Substitutions in a minibinder against aryldialkylphosphatase

The surface that concerned us, on an aryldialkylphosphatase from Bacillota, was a patch of loops and helices where aromatic rings lay among acidic side chains. A helical minibinder of 64 residues covered it.

The target sequence: MKYVRTVLGDVPAQELGVVYSHEHLIIEGGLGVMKKPDLRLNSIEHAVREVEDCKAYGARTFVDCMPLDSGRNPQALVEIANRTGTHIIAATGFHKPMYYDDLHWIYHYSVEQIAQLLIDECEIGMDRHSYNGPLVERNQAKAGFIKGASDYNFISKVSQKLFEAAAIAHKATGIPILTHTEHGTCGLEQIELLSKLGVSPENVIICHMDRNPDLYLHKELASTGCYMEYDNASRIKYHPDQSIVQLILEMIDAGYGNQLLLGTDFALRSYWKAYGGGPGMSYLLQSFVPRLIQEGAPKDTIDRLLMSNPQKAYSISKET

The starting binder: VEEEYFKKKRKVNKAVVRIVRERLGEGNDDIIYRLQERLHRALYRRFFEGDDDDPLLLEILRRI

Structure prediction before any mutation:
Amino acid sequence: MKYVRTVLGDVPAQELGVVYSHEHLIIEGGLGVMKKPDLRLNSIEHAVREVEDCKAYGARTFVDCMPLDSGRNPQALVEIANRTGTHIIAATGFHKPMYYDDLHWIYHYSVEQIAQLLIDECEIGMDRHSYNGPLVERNQAKAGFIKGASDYNFISKVSQKLFEAAAIAHKATGIPILTHTEHGTCGLEQIELLSKLGVSPENVIICHMDRNPDLYLHKELASTGCYMEYDNASRIKYHPDQSIVQLILEMIDAGYGNQLLLGTDFALRSYWKAYGGGPGMSYLLQSFVPRLIQEGAPKDTIDRLLMSNPQKAYSISKET
Amino acid sequence: VEEEYFKKKRKVNKAVVRIVRERLGEGNDDIIYRLQERLHRALYRRFFEGDDDDPLLLEILRRI
Repeated sequence: MKYVRTVLGDVPAQELGVVYSHEHLIIEGGLGVMKKPDLRLNSIEHAVREVEDCKAYGARTFVDCMPLDSGRNPQALVEIANRTGTHIIAATGFHKPMYYDDLHWIYHYSVEQIAQLLIDECEIGMDRHSYNGPLVERNQAKAGFIKGASDYNFISKVSQKLFEAAAIAHKATGIPILTHTEHGTCGLEQIELLSKLGVSPENVIICHMDRNPDLYLHKELASTGCYMEYDNASRIKYHPDQSIVQLILEMIDAGYGNQLLLGTDFALRSYWKAYGGGPGMSYLLQSFVPRLIQEGAPKDTIDRLLMSNPQKAYSISKET
Repeated sequence: VEEEYFKKKRKVNKAVVRIVRERLGEGNDDIIYRLQERLHRALYRRFFEGDDDDPLLLEILRRI
């Protein structure tokens, strides 16, 4: 039996139900919020309301993708999970270098020290303060995936170091790796790097790929065996929904329908109904999925994209 | 042909980022964007219209 590590404990993968695979329920603060205040998602009450709206359309699990020092709040995620009766999968790992100042501890500690920190996050518990002080105060909640990231067409030296630490932690724990791509770039380079470090591509989730709807890139990336996550629905500043629907249909036709995941990545207050914006996280199930079906997605597509695929992708790969 | 165009476009995009960072350092996104736009138009002409006279594209292709 395969298990997924949630903030409330390990659950059998099939109990996840419908999964929102790339979300942000809480972004407490930090350098990212200072640079872009609309990123501040600091209300548990608003997160509960947004989650309940999604539940009304069948959502049961949410993957919160904000890692260390990027606004993560483990206690808030536990509270949201308890109050909504949903599963929440939380991140350890790191975001792009822009989230960290040039004196941040990621530049000073060894790969092995950072890897041990990531292992502890997954196996003992997440630090309440993201190690921003002299004392570690662990929450009981454990991280369920390890976040990595790269920049536009570039993987920086520090990001390569952090991928190395993530690979060590993955091999020690069986916890999957999920990556940020900048505008859908560097996914192949990320997989090549992680493979050289001993991480099988089927344990990797490459995110934001629908920001770069180059079908040949997507087929090449999927041929490695990794999971690919699409999260741009309703965000026409990148691509219209029809482009994403067509991309999904073409990937299914090419035989890669078992490697695709869906999310919203609604990381801004202006996307949330609860903060007075729109269209709200429920848009994915309320509007986008019905449109995907209307445009000709096979009958089992919803089950694959929203349930069986993420149940496999977020499963712990270590034997139980 | 179409697949090769997209593969080449990705390589051009990456080469522009590398070269600009090597020559000018970080913080030159405007220059990167302008070079990529020029090169995309030239690459499209080369692959689909039989016209490839942009000397910057030719230099980038030699470096790939």

The binder's first helix ran from target Tyr216, past the acidic Asp214, Glu220 and Glu189, to a target loop carrying Tyr152, Asn153 and Phe154. Its second helix also reached that loop. Each round made substitutions in the binder, working from the best design so far. All structures and binding outcomes came from computation, and none was measured.

Round 1. With p.Glu2Arg and p.Glu3Phe, the design was a far poorer predicted binder than the start. Both glutamates, at the tip of the first helix, had rested against target Tyr216, and Glu2 had hydrogen-bonded to it. Neither new side chain could accept a hydrogen bond, which may have mattered, but the variant could not be placed reliably. The starting design stayed.

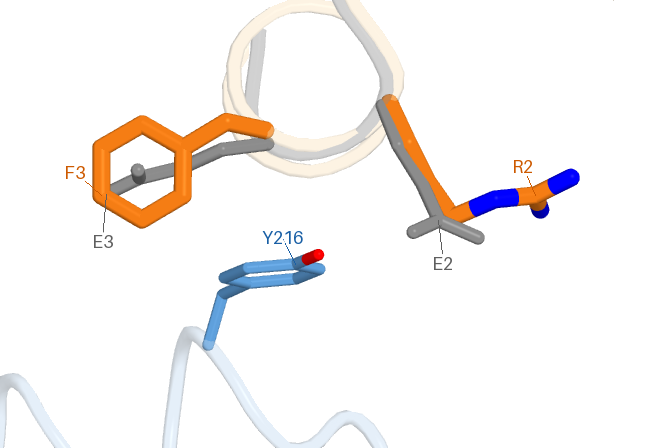
Binder p.Glu2Arg and p.Glu3Phe, overlaid on the earlier pose by target Tyr216, with old side chains gray, new ones orange and target residues blue. Each close-up shows one of several predicted models, with close polar atoms joined by dashes; the text counts only contacts that most of the models share.

Round 2. The pair p.Lys14Glu and p.Gln36Met was far inferior by the score and was dropped. Lys14 had touched target Asn153 and formed a salt bridge with Glu189, while Gln36, on the second helix, had hydrogen-bonded to target Tyr152. No trustworthy pose emerged. Plausibly, glutamate turned attraction into repulsion and methionine gave up the hydrogen bond.

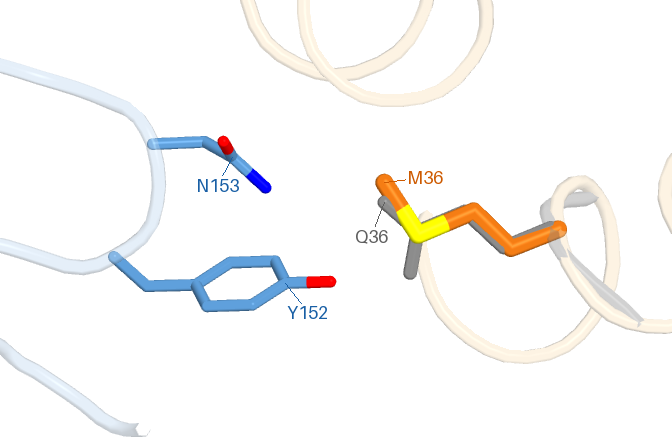
Binder p.Gln36Met, overlaid on the earlier pose by target Tyr152 and Asn153.

Round 3. Combining p.Glu2Asn with p.Arg10Lys gave a much poorer predicted binder than the start. Arg10, in the first helix, had bridged target Asp214 and Glu220 while leaning on Leu217. Lysine kept the charge but perhaps could not span both acids. The new contacts were uncertain, however, and the change beside target Tyr216 could equally have been responsible.

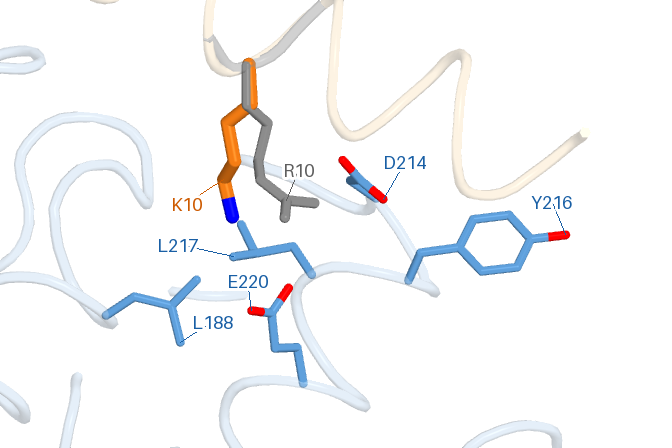
Binder p.Arg10Lys, overlaid on the earlier pose by target Asp214, Leu217 and Glu220.

Round 4. Next came p.Glu2Ile, p.Glu3Tyr and p.Phe6Arg, together far inferior to the start by the score. All three original residues had lain against target Tyr216, with Phe6 also meeting Asp214. Losing both a hydrogen bond and a ring may have undone that cluster, though the model settled on no dependable arrangement.

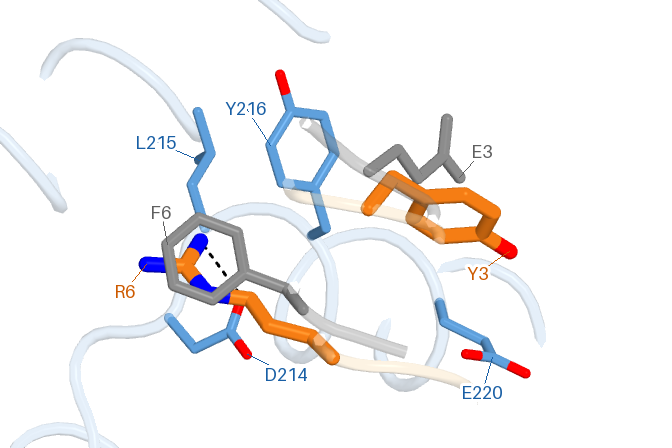
Binder p.Phe6Arg and p.Glu3Tyr near target Asp214, Tyr216 and Glu220.

Round 5. A much poorer predicted binder resulted from p.Glu2Ser, p.Asn13Thr and p.Gln36Ile, so the start remained the best design so far. Asn13, midway along the first helix, had only grazed target Tyr152 and Asn153, whereas Glu2 and Gln36 had each hydrogen-bonded to a target tyrosine. Serine may have been too short, and isoleucine had no polar group, but their placement was unresolved.

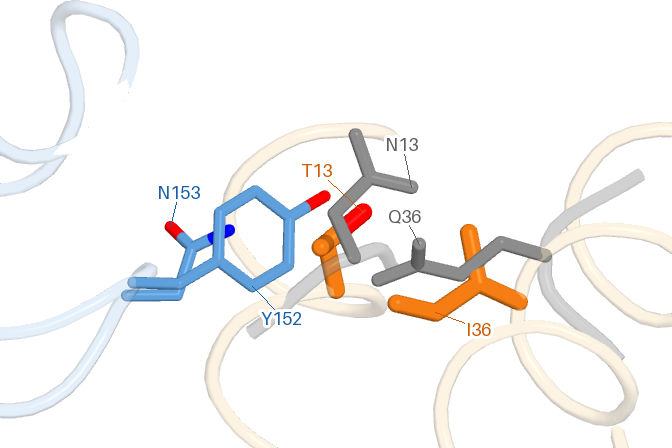
Binder p.Gln36Ile and p.Asn13Thr near target Tyr152 and Asn153.

Round 6. By the score, p.Glu3Met, p.Arg10Asn and p.Lys14His made a far inferior design, which was discarded. Neutral asparagine and mostly neutral histidine replaced the two positive residues that had paired with target Asp214, Glu220 and Glu189. Lost charge pairing seemed a likely cause, although there was no reliable pose to confirm it.

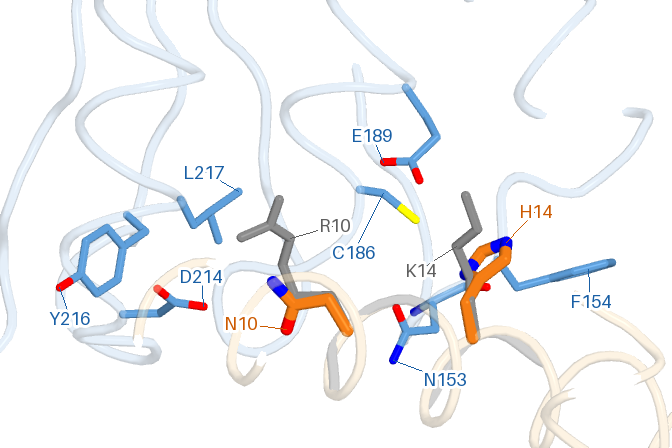
Binder p.Arg10Asn and p.Lys14His, overlaid on the earlier pose by target Asn153, Glu189 and Asp214.

Round 7. The variant carrying p.Glu2Met, p.Arg10Gly and p.Arg21Phe was a far poorer predicted binder than the start. Glycine removed the side chain bridging target Asp214 and Glu220 and may have loosened the helix, while methionine removed an acid beside Tyr216. Arg21, late in the first helix, had lain against target Phe154; whether phenylalanine did so was unclear.

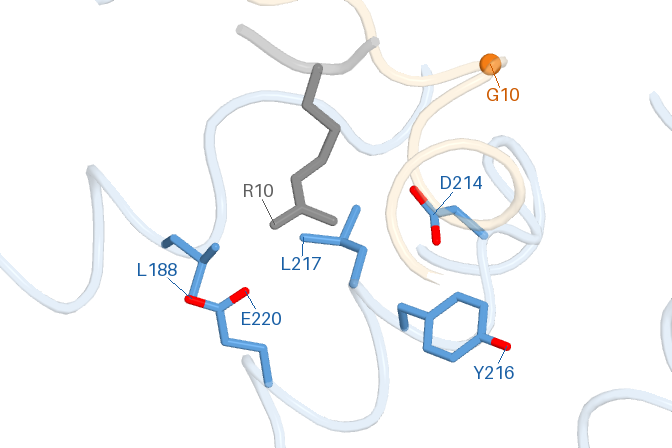
Binder p.Arg10Gly, overlaid on the earlier pose by target Asp214, Leu217 and Glu220.

Round 8. Together, p.Phe6Asn and p.Asn13Leu were far inferior to the start by the score. Small, polar asparagine probably could not replace the broad ring against target Asp214 and Tyr216. Leucine, meanwhile, put a greasy group at the fringe of the interface. The pose was doubtful, and the two effects could not be separated.

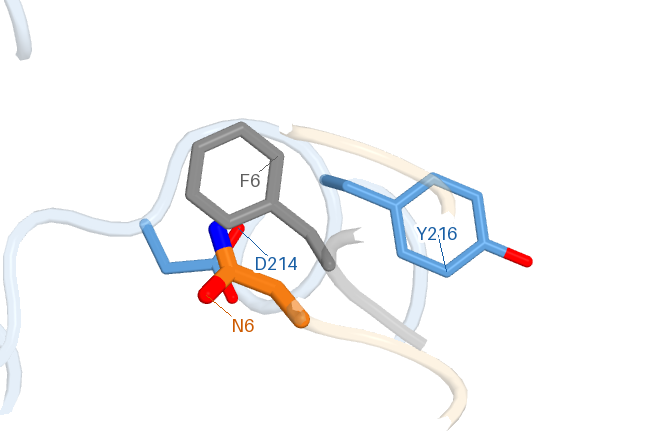
Binder p.Phe6Asn near target Asp214 and Tyr216.

Round 9. The substitutions p.Glu2Arg, p.Lys14Phe and p.Arg21Ile produced a much poorer predicted binder and were set aside. They replaced partners of target Tyr216, Glu189 and Phe154 along the length of the first helix. No convincing placement was found, but phenylalanine could not have kept the salt bridge, which may have contributed.

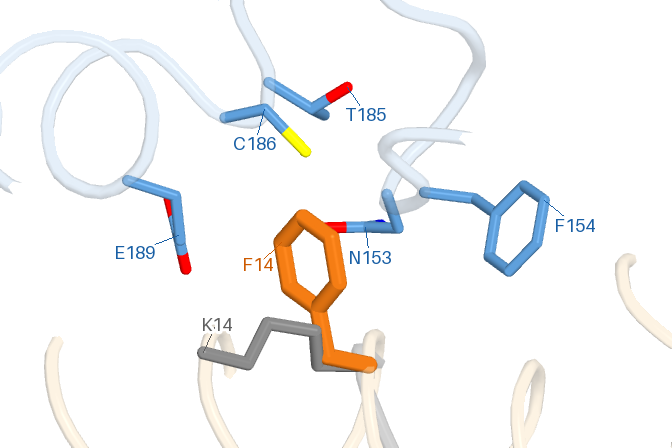
Binder p.Lys14Phe, overlaid on the earlier pose by target Asn153, Phe154 and Glu189.

Round 10. With p.Glu2His and p.Asn13Gln, the design was inferior by the score, and the start was kept. Here the new contacts could be read. His2 still lay against target Tyr216 but made no hydrogen bond, and Gln13 merely brushed Tyr152 and Asn153, as asparagine had. That pointed to the missing bond, without excluding an effect at position 13.

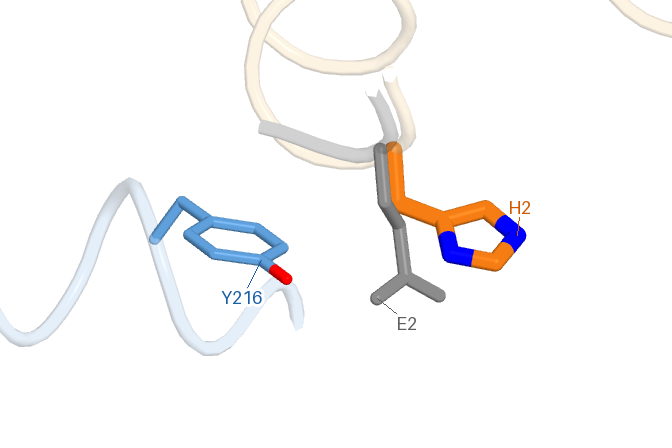
Binder p.Glu2His near target Tyr216.

Round 11. Introducing p.Glu3Ile, p.Phe6Leu and p.Lys14Arg made a far poorer predicted binder than the start. Branched, nonpolar side chains replaced an acid and a flat ring beside target Tyr216, and arginine kept the charge that had paired with Glu189. Shape may therefore have mattered as well as charge, though the geometry was too uncertain to say where.

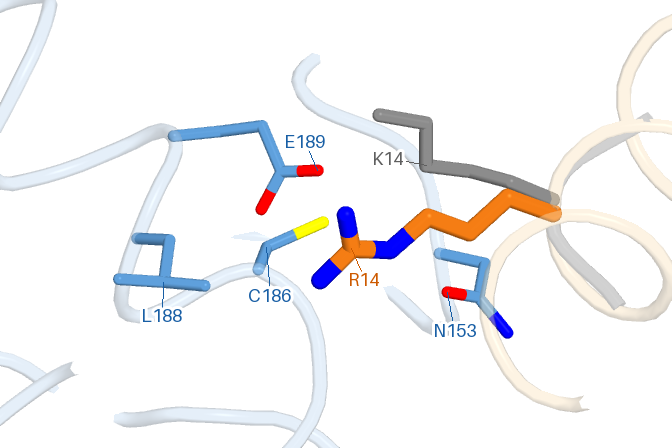
Binder p.Lys14Arg, overlaid on the earlier pose by target Asn153 and Glu189.

Round 12. The pair p.Arg21His and p.Gln36Asp gave a better predicted binder, which became the best design so far. His21 kept the contact with target Phe154, and Asp36 still touched and hydrogen-bonded to Tyr152. The additions came elsewhere: binder Glu26, in a loop, now met Phe154, and binder Ile32, in the second helix, met Tyr152. Perhaps the shorter side chains let the binder settle closer around these rings, but neither substitution was tested alone.

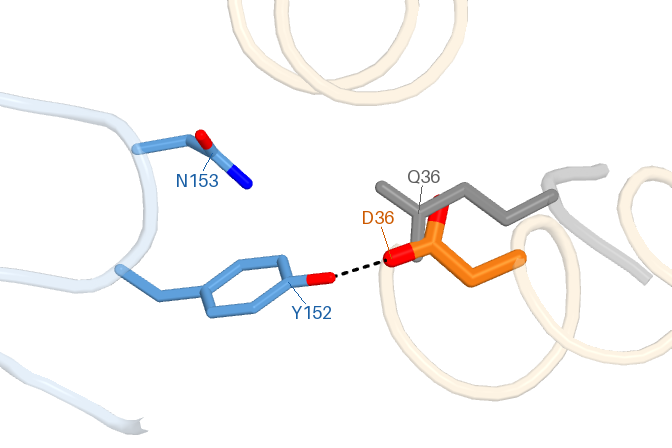
Binder p.Gln36Asp near target Tyr152 and Asn153.

Round 13. Added to that design, p.Glu3Asn, p.Arg10Lys and p.His21Phe were far inferior by the score and were not retained. The replaced residues had contacted target Tyr216, the Asp214 and Glu220 pair, and Phe154, respectively, and the new contacts could not be established. Lys10 and Phe21 had each appeared in an earlier losing variant, which cast suspicion on both without isolating either.

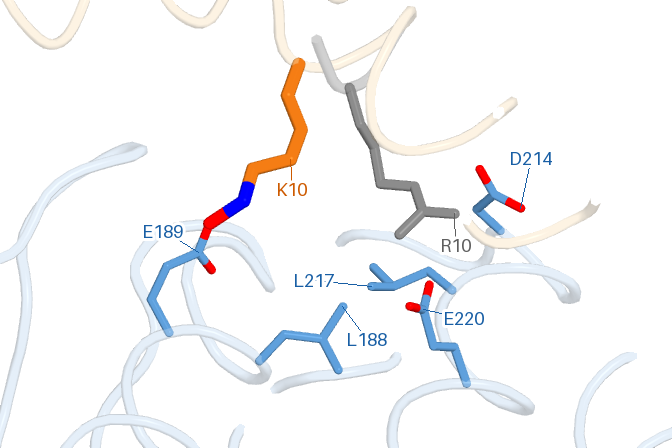
Binder p.Arg10Lys near target Asp214, Leu217 and Glu220.

Round 14. Combining p.Phe6Tyr, p.Asn13Asp and p.Asp53Ser made a design superior by the score to that of round 12, and all three were kept. Tyr6 preserved the aromatic contact with target Asp214 and Tyr216. Asp13 still only skimmed Tyr152 and Asn153, and position 53, in a binder loop, had no lasting target contact before or after. Binder Tyr33 gained a contact with target His183, which may have helped, but contacts at the substituted positions did not explain the improvement.

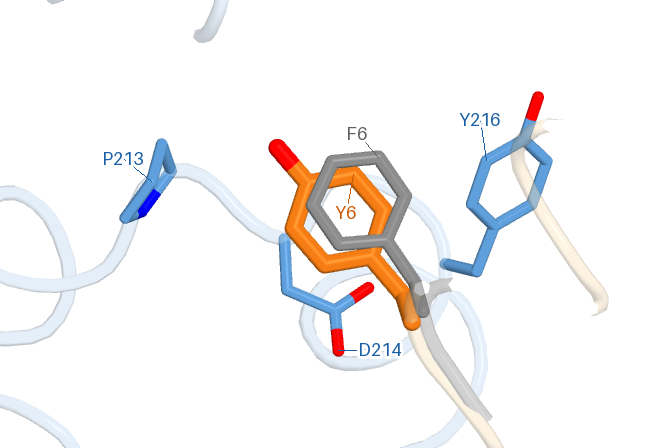
Binder p.Phe6Tyr near target Pro213, Asp214 and Tyr216.

The design from round 14 was the best overall, carrying p.Phe6Tyr, p.Asn13Asp, p.Arg21His, p.Gln36Asp and p.Asp53Ser. It was a far better predicted binder than the start, with a confidently modelled interface.

Its sequence: VEEEYYKKKRKVDKAVVRIVHERLGEGNDDIIYRLDERLHRALYRRFFEGDDSDPLLLEILRRI

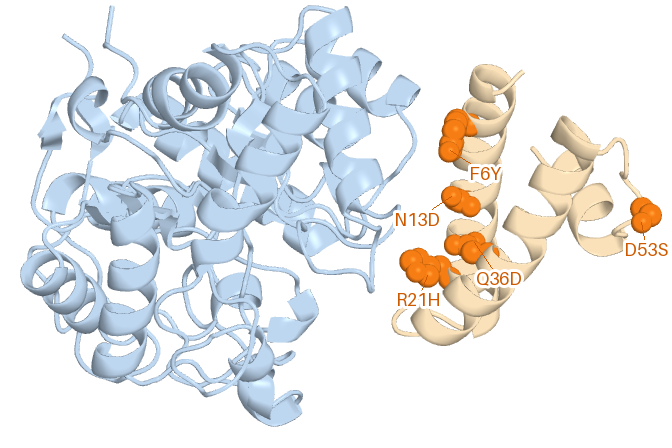
The final complex, with the target pale blue, the binder pale orange and side chains differing from the start as orange spheres.

So what did this target want? Around target Tyr216, the predictions favored binder Glu2 for its hydrogen bond, Glu3 alongside it, and an aromatic ring at position 6. Opposite the target's acids, they favored Arg10 and Lys14. At the target's aromatic loop, they favored binder His21 and Glu26 against Phe154, and Val17, Ile32 and Tyr33 around Tyr152, with a hydrogen-bonding aspartate at position 36.

The predictions disfavored every variant that replaced binder Glu2, Glu3, Arg10 or Lys14, removed the ring at 6, or put a nonpolar residue at 21 or 36. Because substitutions always came in groups, these were patterns rather than proof for any one position. Overall, the favored designs kept the salt bridges and hydrogen bonds while adding packing around the target's rings.